The target is a DUF4296 domain-containing protein from Cytophagales, possibly just one domain of it.

Target sequence: MVEVLIEVHVLEAKVKKLYLSRDSSKVVYNHYEKMLFDDLGISQEQYTESLAFYVDQIDQMQGIYDQVVDSLLDRQKSGNVNSGNIN

Starting minibinder: PSAAELRRRAKAVIVEALIRSPREPGVDVNVIFEEAFEELEELIAEASGEAKKELKRLLQMVKTIHKKVKAIRKILSDLIDNGIISIDDLQ

Here is the predicted structure of the unmutated complex.
């Protein structure tokens, strides 16, 4: 679930940077979301069911979002220190 | 309405907000989550006893998730602006 959420939010952020209209952004996002789910080997229904499952386990959902944040901060830290030395 | 029905409706509100948020990149995430908070407050108002306590806890946890979604959006915006994440695959 963490990896799926990372990819979904990355896609959202990329589409937002295209500076399209609201309607065009929605169309572009939906197009690439379909490709993303196909690449991950999941359906829209499986994604929705996974969200519903974690809403029943909302403490776990918070933990999942914490892991998404931590993963993205690690990418930022690694990228920012590529000119230096980092583990 | 029964405690089970109120919980089911609350779950649907939350799932909808989480699905809608990335699918509407041109919409402010605060608007999406604030609409969800209003719907949850209405369900809390209908609830009593233990169900009301459960729904209030759920609302607070969703508010925490909202803050994390905002942090995620900020981090990703910075990663793209700094060139760490490329958008060439969309163009």
């Amino acid at each position: 679930m963490v990896e799926v959420l990372i990819e979904v939010h990355v896609l959202e952020a990329k589409v937002k940077k295209l500076y399209l209209s609201r309607d065009s952004s929605k169309v572009v996002y939906n197009h690439y979301e379909k490709m993303l789910f196909d690449d991950l080997g999941i359906s829209q229904e499986q994604y929705t069911e996974s969200l519903a499952f974690y809403v029943d386990q909302i403490d776990q959902m918070q933990g999942i979002y914490d892991q998404v944040v931590d993963s993205l901060l690690d990418r930022q830290k690694s990228g920012n220190v590529n000119s230096g030395n980092i583990n | 309405p029964s405690a089970a029905e109120l919980r089911r409706r609350a779950k649907a509100v939350i799932v909808e907000a989480l699905i809608r948020s990335p699918r509407e990149p041109g919409v402010d995430v605060n608007v999406i989550f604030e609409e969800a908070f209003e719907e949850l407050e209405e369900l809390i108002a209908e609830a009593s006893g233990e169900a009301k306590k459960e729904l209030k806890r759920l609302l607070q946890m969703v508010k925490t998730i909202h803050k994390k979604v905002k942090a995620i959006r900020k981090i990703l915006s910075d990663l793209i602006d700094n060139g760490i994440i490329s958008i060439d695959d969309l163009q």

Every structure and outcome here is computed by modelling the complex, and none is measured.

The first step makes the binder substitutions K11F, I72Q and I75D. K11 forms a salt bridge with the target's D56, while I72 and I75, in the binder's third helix, lie against a patch including the target's V68, V69, L72 and L73. Is the variant predicted to hold on any differently? Yes, it loses much of its hold. The bridge is gone, Q72 gains a hydrogen bond to the target's H9 but leaves V69 and L72, and D75 hardly makes contact. Polar side chains probably suit this greasy patch poorly.

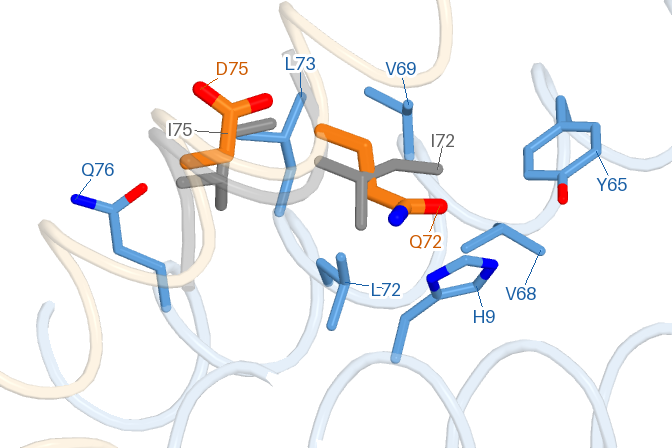
I72Q and I75D near the target's H9, V68, V69, L72 and L73, with old side chains gray, new ones orange and target residues blue. Throughout, dashed lines are the polar contacts of just the one model drawn; a bond that most other predictions lack is treated as absent in the text.

Next come R57Y and V69I in the third helix, where R57 pairs with the target's D59 and V69 touches its Y65. What do they do to the predicted strength of the complex? They strengthen it, and this becomes the working design. Y57 rests against D59 and hydrogen-bonds to it, while I69 also reaches the target's H9. Either may help by covering more surface.

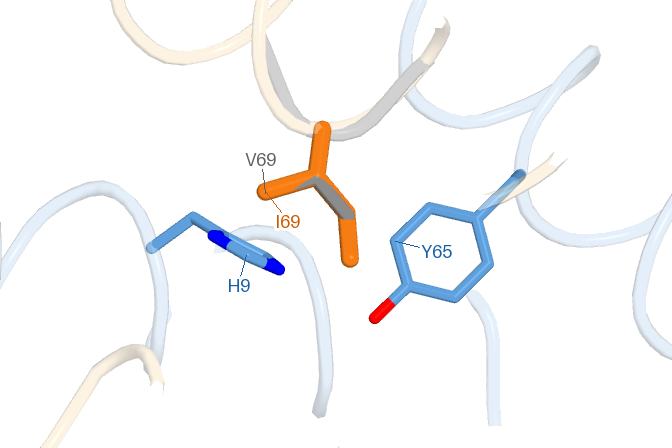
V69I with the target's H9 and Y65.

Now take V15G, I87H and Q91N. The binder's V15, in the first helix, meets the target's L51, A52 and V55; in the tail, I87 touches the target's K14 and Q91 grazes its Y32. True or false: predicted binding falls below the working design's. True, far below. N91 gains a backbone hydrogen bond to Y32, but G15 and H87 keep little contact. Glycine likely leaves a hollow and loosens the helix.

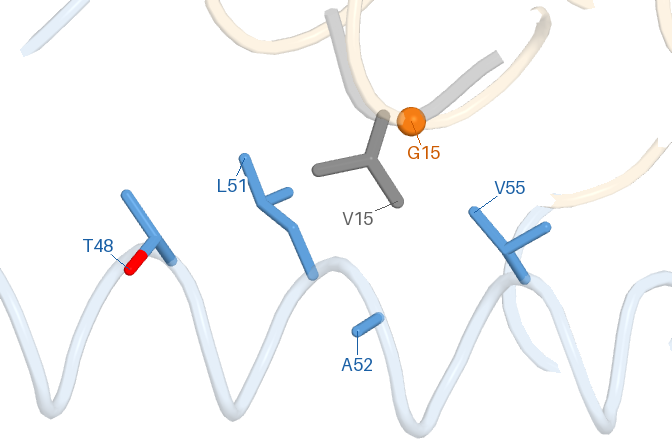
V15G with the target's L51, A52 and V55.

Consider A51V, M61K and L90V. A51 has no lasting target contact, M61 lies on the target's I58, D59 and Q62, and L90 on its K14, V15, L18 and Y32. Is predicted binding tighter, looser or the same? Tighter, and all three are carried forward. K61 still touches I58 while forming a salt bridge with D59 and a hydrogen bond to Q62, a plausible source of the gain. V51 stays clear of the target, and V90 gives up the target's V15.

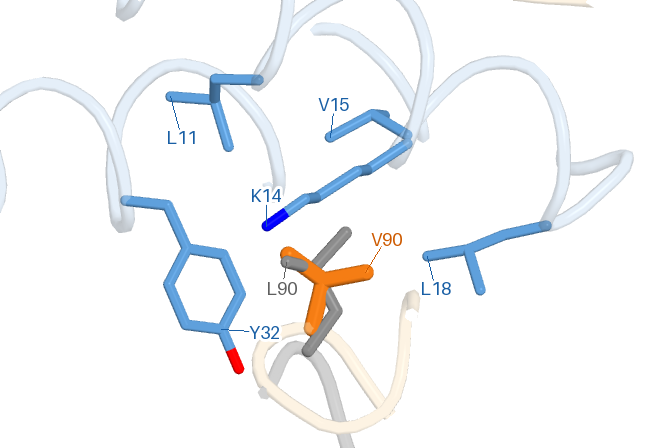
L90V with the target's K14, V15, L18 and Y32.

The next step tries P25R, K61L and I87W. P25, in the loop after the first helix, nestles among the target's E12, V15, K16, S25 and Y29; K61 bonds to its D59 and Q62, and I87 touches its K14. Does the modelled grip change? Yes, it weakens greatly, although W87 reaches more of the target. L61 cannot make lysine's polar bonds, and neighbors of R25 lose contacts, suggesting that proline shapes the loop.

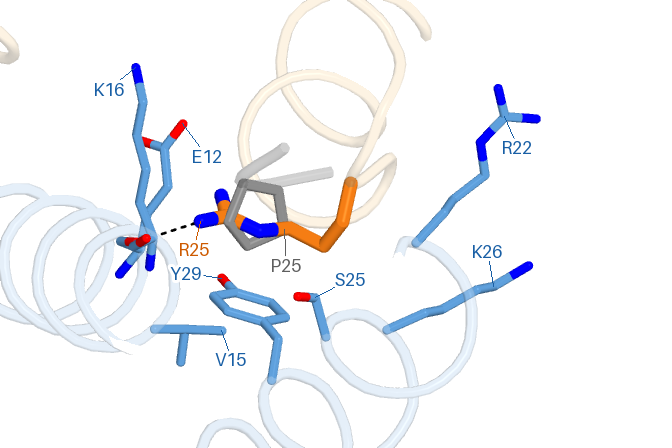
P25R with the target's E12, V15, K16, S25 and Y29.

What do S21T, P22T and G26N do to predicted strength, given that S21 skims the target's E12, P22 touches its V8, E12 and Y29, and G26 brushes its R22? They raise it, and join the working design. T22 keeps proline's partners, adds the target's H9 and hydrogen-bonds to its Y29. N26 bonds to the target's S25 and L20 backbone, while T21 stays marginal. The new hydrogen bonds may contribute.

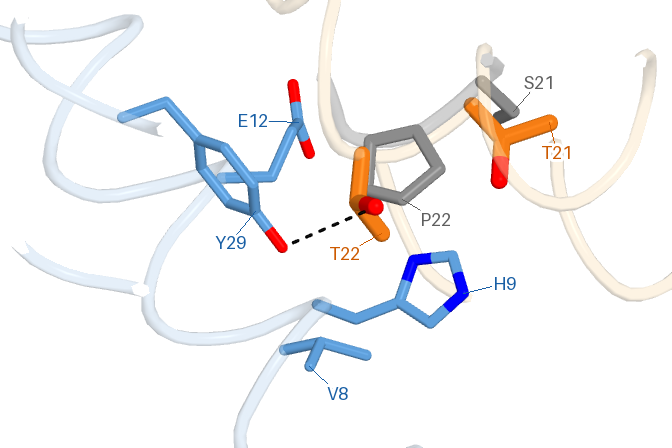
S21T and P22T with the target's V8, H9, E12 and Y29.

V15Y and N26W replace the valine on the target's L51 and A52 and the asparagine bonded to its L20 and S25. True or false: the binder is now expected to bind less well. True, much less well. Y15 extends to the target's T48 and W26 lies along its R22, S25 and K26, but the binder's L18 leaves the target's Y65. The large rings may shift the first helix.

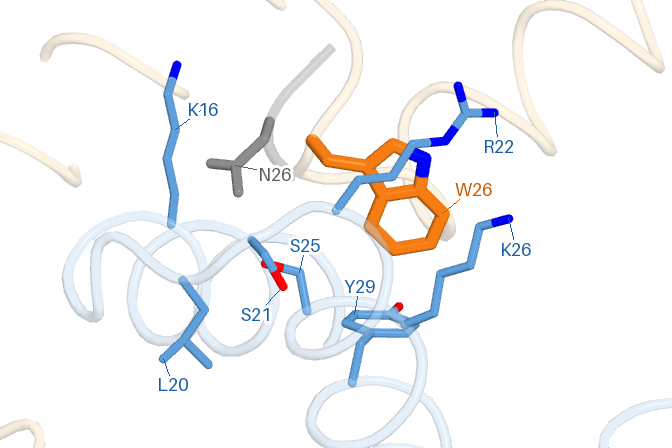
N26W with the target's L20, R22, S25 and K26.

Then come I14F, I80R and I85M. I14 touches the target's V55, I80 covers its A13, K14 and K17, and I85 sits loosely near its V10. What is the predicted verdict? Far looser. F14 and M85 both add contact, but R80 abandons K14 and brings its positive charge close to K17. That repulsion is a likely cost.

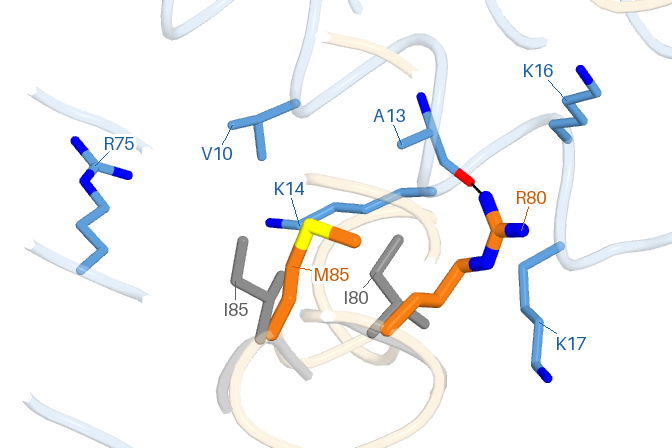
I80R and I85M with the target's V10, A13, K14 and K17.

With Y57H, L76I and D89R, the changes fall on the tyrosine bonded to the target's D59, the leucine among its H9, V10, A13 and L72, and the aspartate paired with its K14. Is the predicted hold any different? Yes, much poorer. I76 keeps the same partners, but H57 scarcely reaches D59 and R89 has no stable contact. Reversing the charge opposite K14 probably hurts.

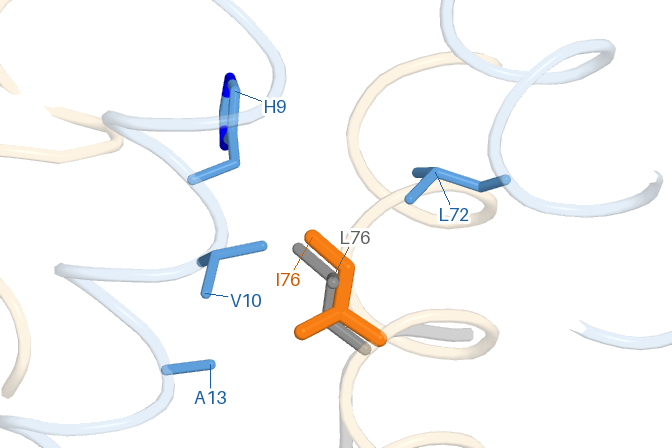
L76I with the target's H9, V10, A13 and L72.

N26D and D81E alter the residue bonded to the target's L20 and S25 and the one paired with its K17. What happens to computed strength? Nothing notable, so the working design stands. E81 preserves the salt bridge, and D26 keeps only the S25 bond, suggesting the L20 bond is dispensable.

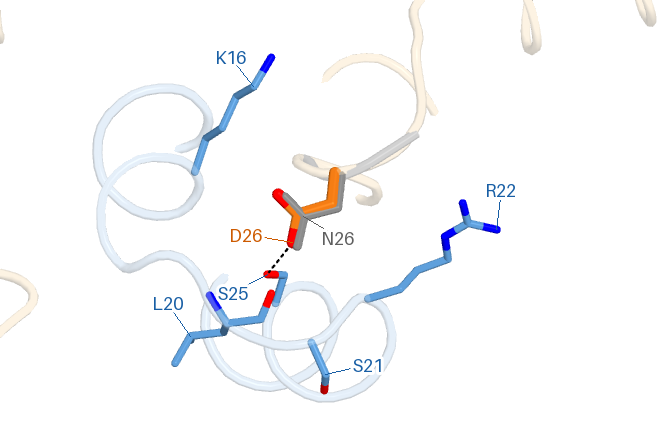
N26D with the target's L20 and S25.

N26S and D81E revisit those positions, together with L58K, where leucine touches the target's I58. True or false: predicted binding suffers. False; it is about as good, though nothing is kept. E81 again pairs with K17, and K58 bonds to the target's V55 backbone. S26 loses both hydrogen bonds, so these seem not to be essential.

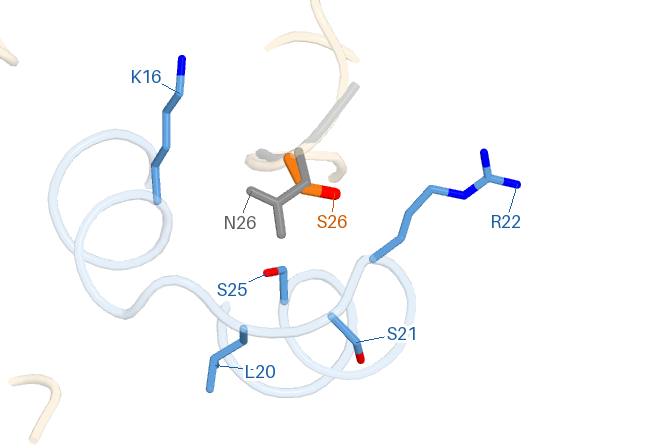
N26S with the target's L20, R22 and S25.

Try L76F and S86N, with L76 set among the target's H9, V10, A13 and L72, and S86 just grazing its K14. Tighter, looser or the same in the prediction? Looser. F76 has leucine's partners and N86 remains peripheral, so the contacts give no clear explanation. The site may simply fit leucine's shape best.

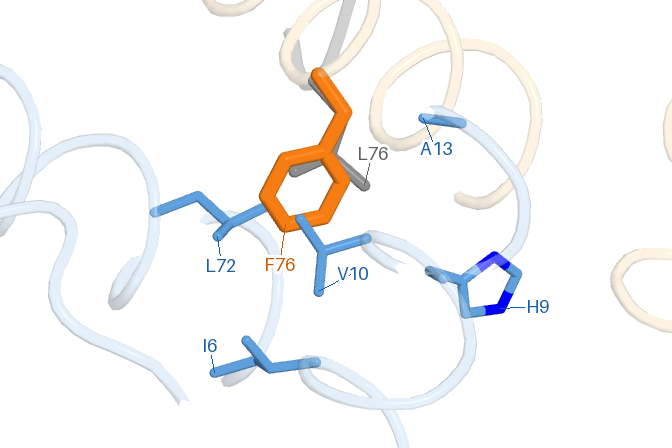
L76F with the target's H9, V10, A13 and L72.

In E24W, P25R and I80D, the outgoing E24 touches the target's K26, P25 its E12, V15, K16 and S25, and I80 its A13, K14 and K17. Does the binder's expected hold change? Yes, it drops sharply. W24 and R25 make only glancing contact, and D80 retains just K17. Since both charges have now appeared at position 80 in weaker designs, nonpolar bulk may be what counts there.

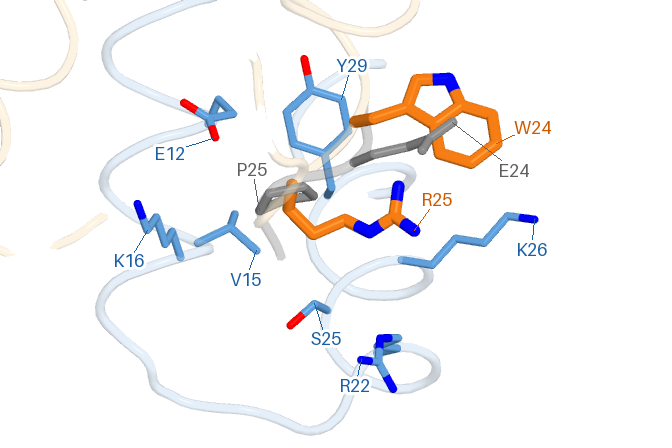
E24W and P25R with the target's E12, V15, K26 and Y29.

R23N, I85Y and D89E follow. R23 touches the target's Y29 and Q44 and pairs with its E33, I85 hovers near its V10 and R75, and D89 pairs with its K14. How does predicted strength respond? It hardly moves, and the working design stays. N23 loses the E33 bridge, but E89 keeps the one to K14 and Y85 hydrogen-bonds to R75. Gains and losses may cancel.

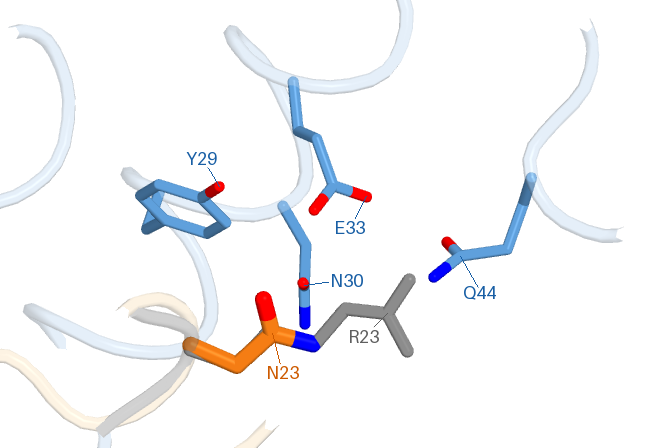
R23N with the target's Y29, E33 and Q44.

Take T21R and V90I, where T21 only skirts the target's H9 and E12, and V90 rests on its K14, L18 and Y32. True or false: modelled binding declines. True, and by a lot. R21 bonds to H9 and E12, and I90 adds the target's V15, yet first-helix residues lose contact with the target's L51 and Y65. The long arginine may unseat that helix.

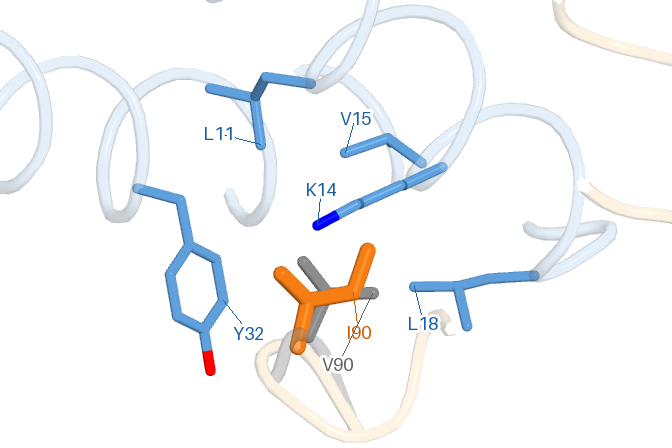
V90I with the target's K14, V15, L18 and Y32.

K11W, T21K and I84Y replace the lysine paired with the target's D56, the threonine near its E12, and the isoleucine on its G79. What verdict does the prediction give? Looser. W11 and Y84 gain hydrogen bonds to the target's backbone, and K21 pairs with E12. However, the D56 bridge disappears and the first helix again loses L51 and Y65 contacts, which may outweigh the new bonds.

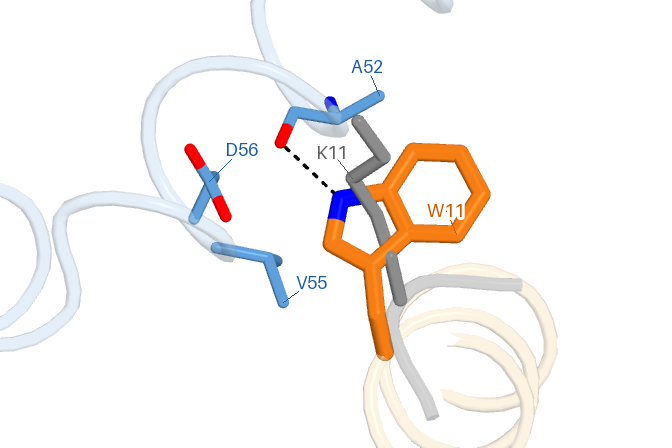
K11W with the target's A52, V55 and D56.

For K61R, T64E and I84R, recall that K61 bonds to the target's D59 and Q62; T64 also touches Q62, and I84 the target's G79. Is the computed hold different? Not really, so none is adopted. R61 keeps the Q62 bond without the D59 bridge, E64 draws away, and R84 adds a backbone bond to the target's N85. These positions appear to tolerate long polar side chains.

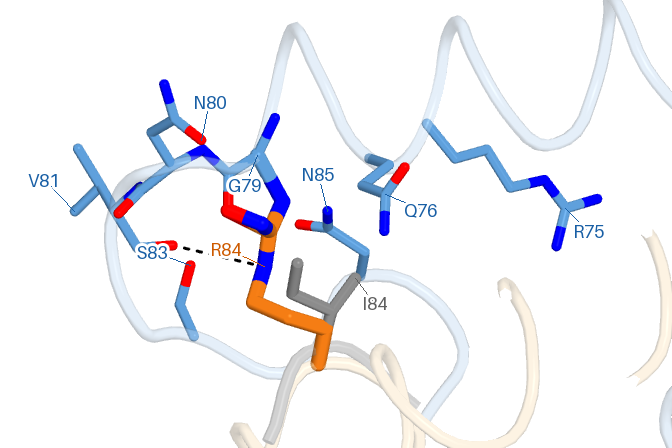
I84R with the target's G79 and N85.

What do R23L, S86A and D89A do to predicted strength, when R23 pairs with the target's E33, D89 with its K14, and S86 lies at the fringe near K14? They weaken it. L23 touches the target's K26 and Y29, the alanines make little contact, and both bridges vanish. As the E33 bridge was lost earlier without net harm, the K14 bridge is the likelier cost.

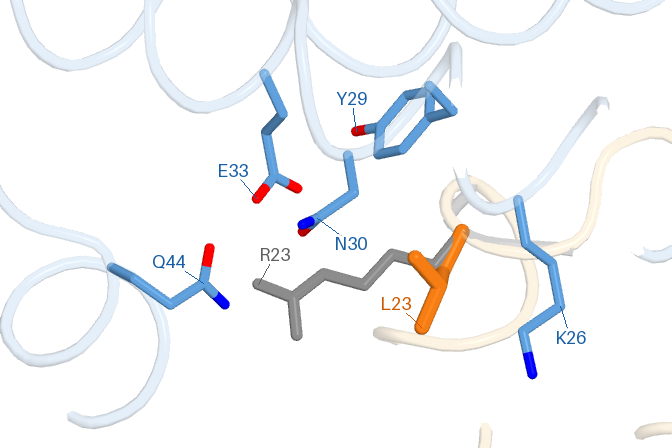
R23L with the target's K26, Y29 and E33.

Now consider I19V, L58F and I72Y. I19 touches the target's L51, L58 its I58, and I72 its H9, Y65, V68, V69 and L72. True or false: predicted binding is worse. True, far worse. F58 adds the target's V55, but V19 falls short of L51, and Y72 leaves Y65 while bonding to the target's I6 backbone. Both may spoil a close nonpolar fit.

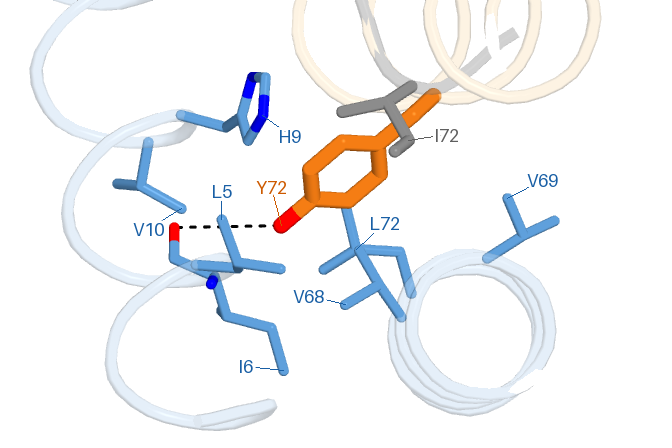
I72Y with the target's I6, H9, V68, V69 and L72.

The best design overall is therefore the working design, carrying S21T, P22T, G26N, A51V, R57Y, M61K, V69I and L90V. It is predicted to bind far better than the start, with a confidently modelled interface.

Final sequence: PSAAELRRRAKAVIVEALIRTTREPNVDVNVIFEEAFEELEELIAEASGEVKKELKYLLQKVKTIHKKIKAIRKILSDLIDNGIISIDDVQ

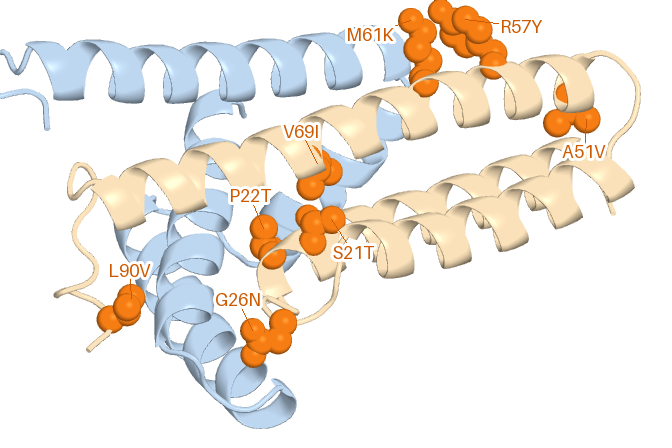
The final complex, with the target pale blue, the binder pale orange and side chains that differ from the start as orange spheres.

Since substitutions came in groups, preferences at single positions remain inferences. The predictions favor medium-sized nonpolar side chains at the core: the binder's V15, L18 and I19 against the target's L51, A52 and Y65, and its I65, I69, I72, I75, L76 and I80 along the surface formed by the target's H9, A13, Y65, V69 and L72.

Around that core, they favor binder lysine at 11 facing the target's D56, tyrosine at 57 and lysine or arginine at 61 near its D59 and Q62, and acids at 81 and 89 facing its K17 and K14. Threonines at 21 and 22 and proline at 25 suit the region around the target's E12 and Y29, while position 26 accepts several small polar residues.

The predictions argue against glycine or tyrosine at binder position 15, rings at 11, 72 or 76, charges at 75 or 80, long basic side chains at 21 or 25, and losing the acid at 89. An added bond appears to be worth little if it disturbs the nonpolar fit.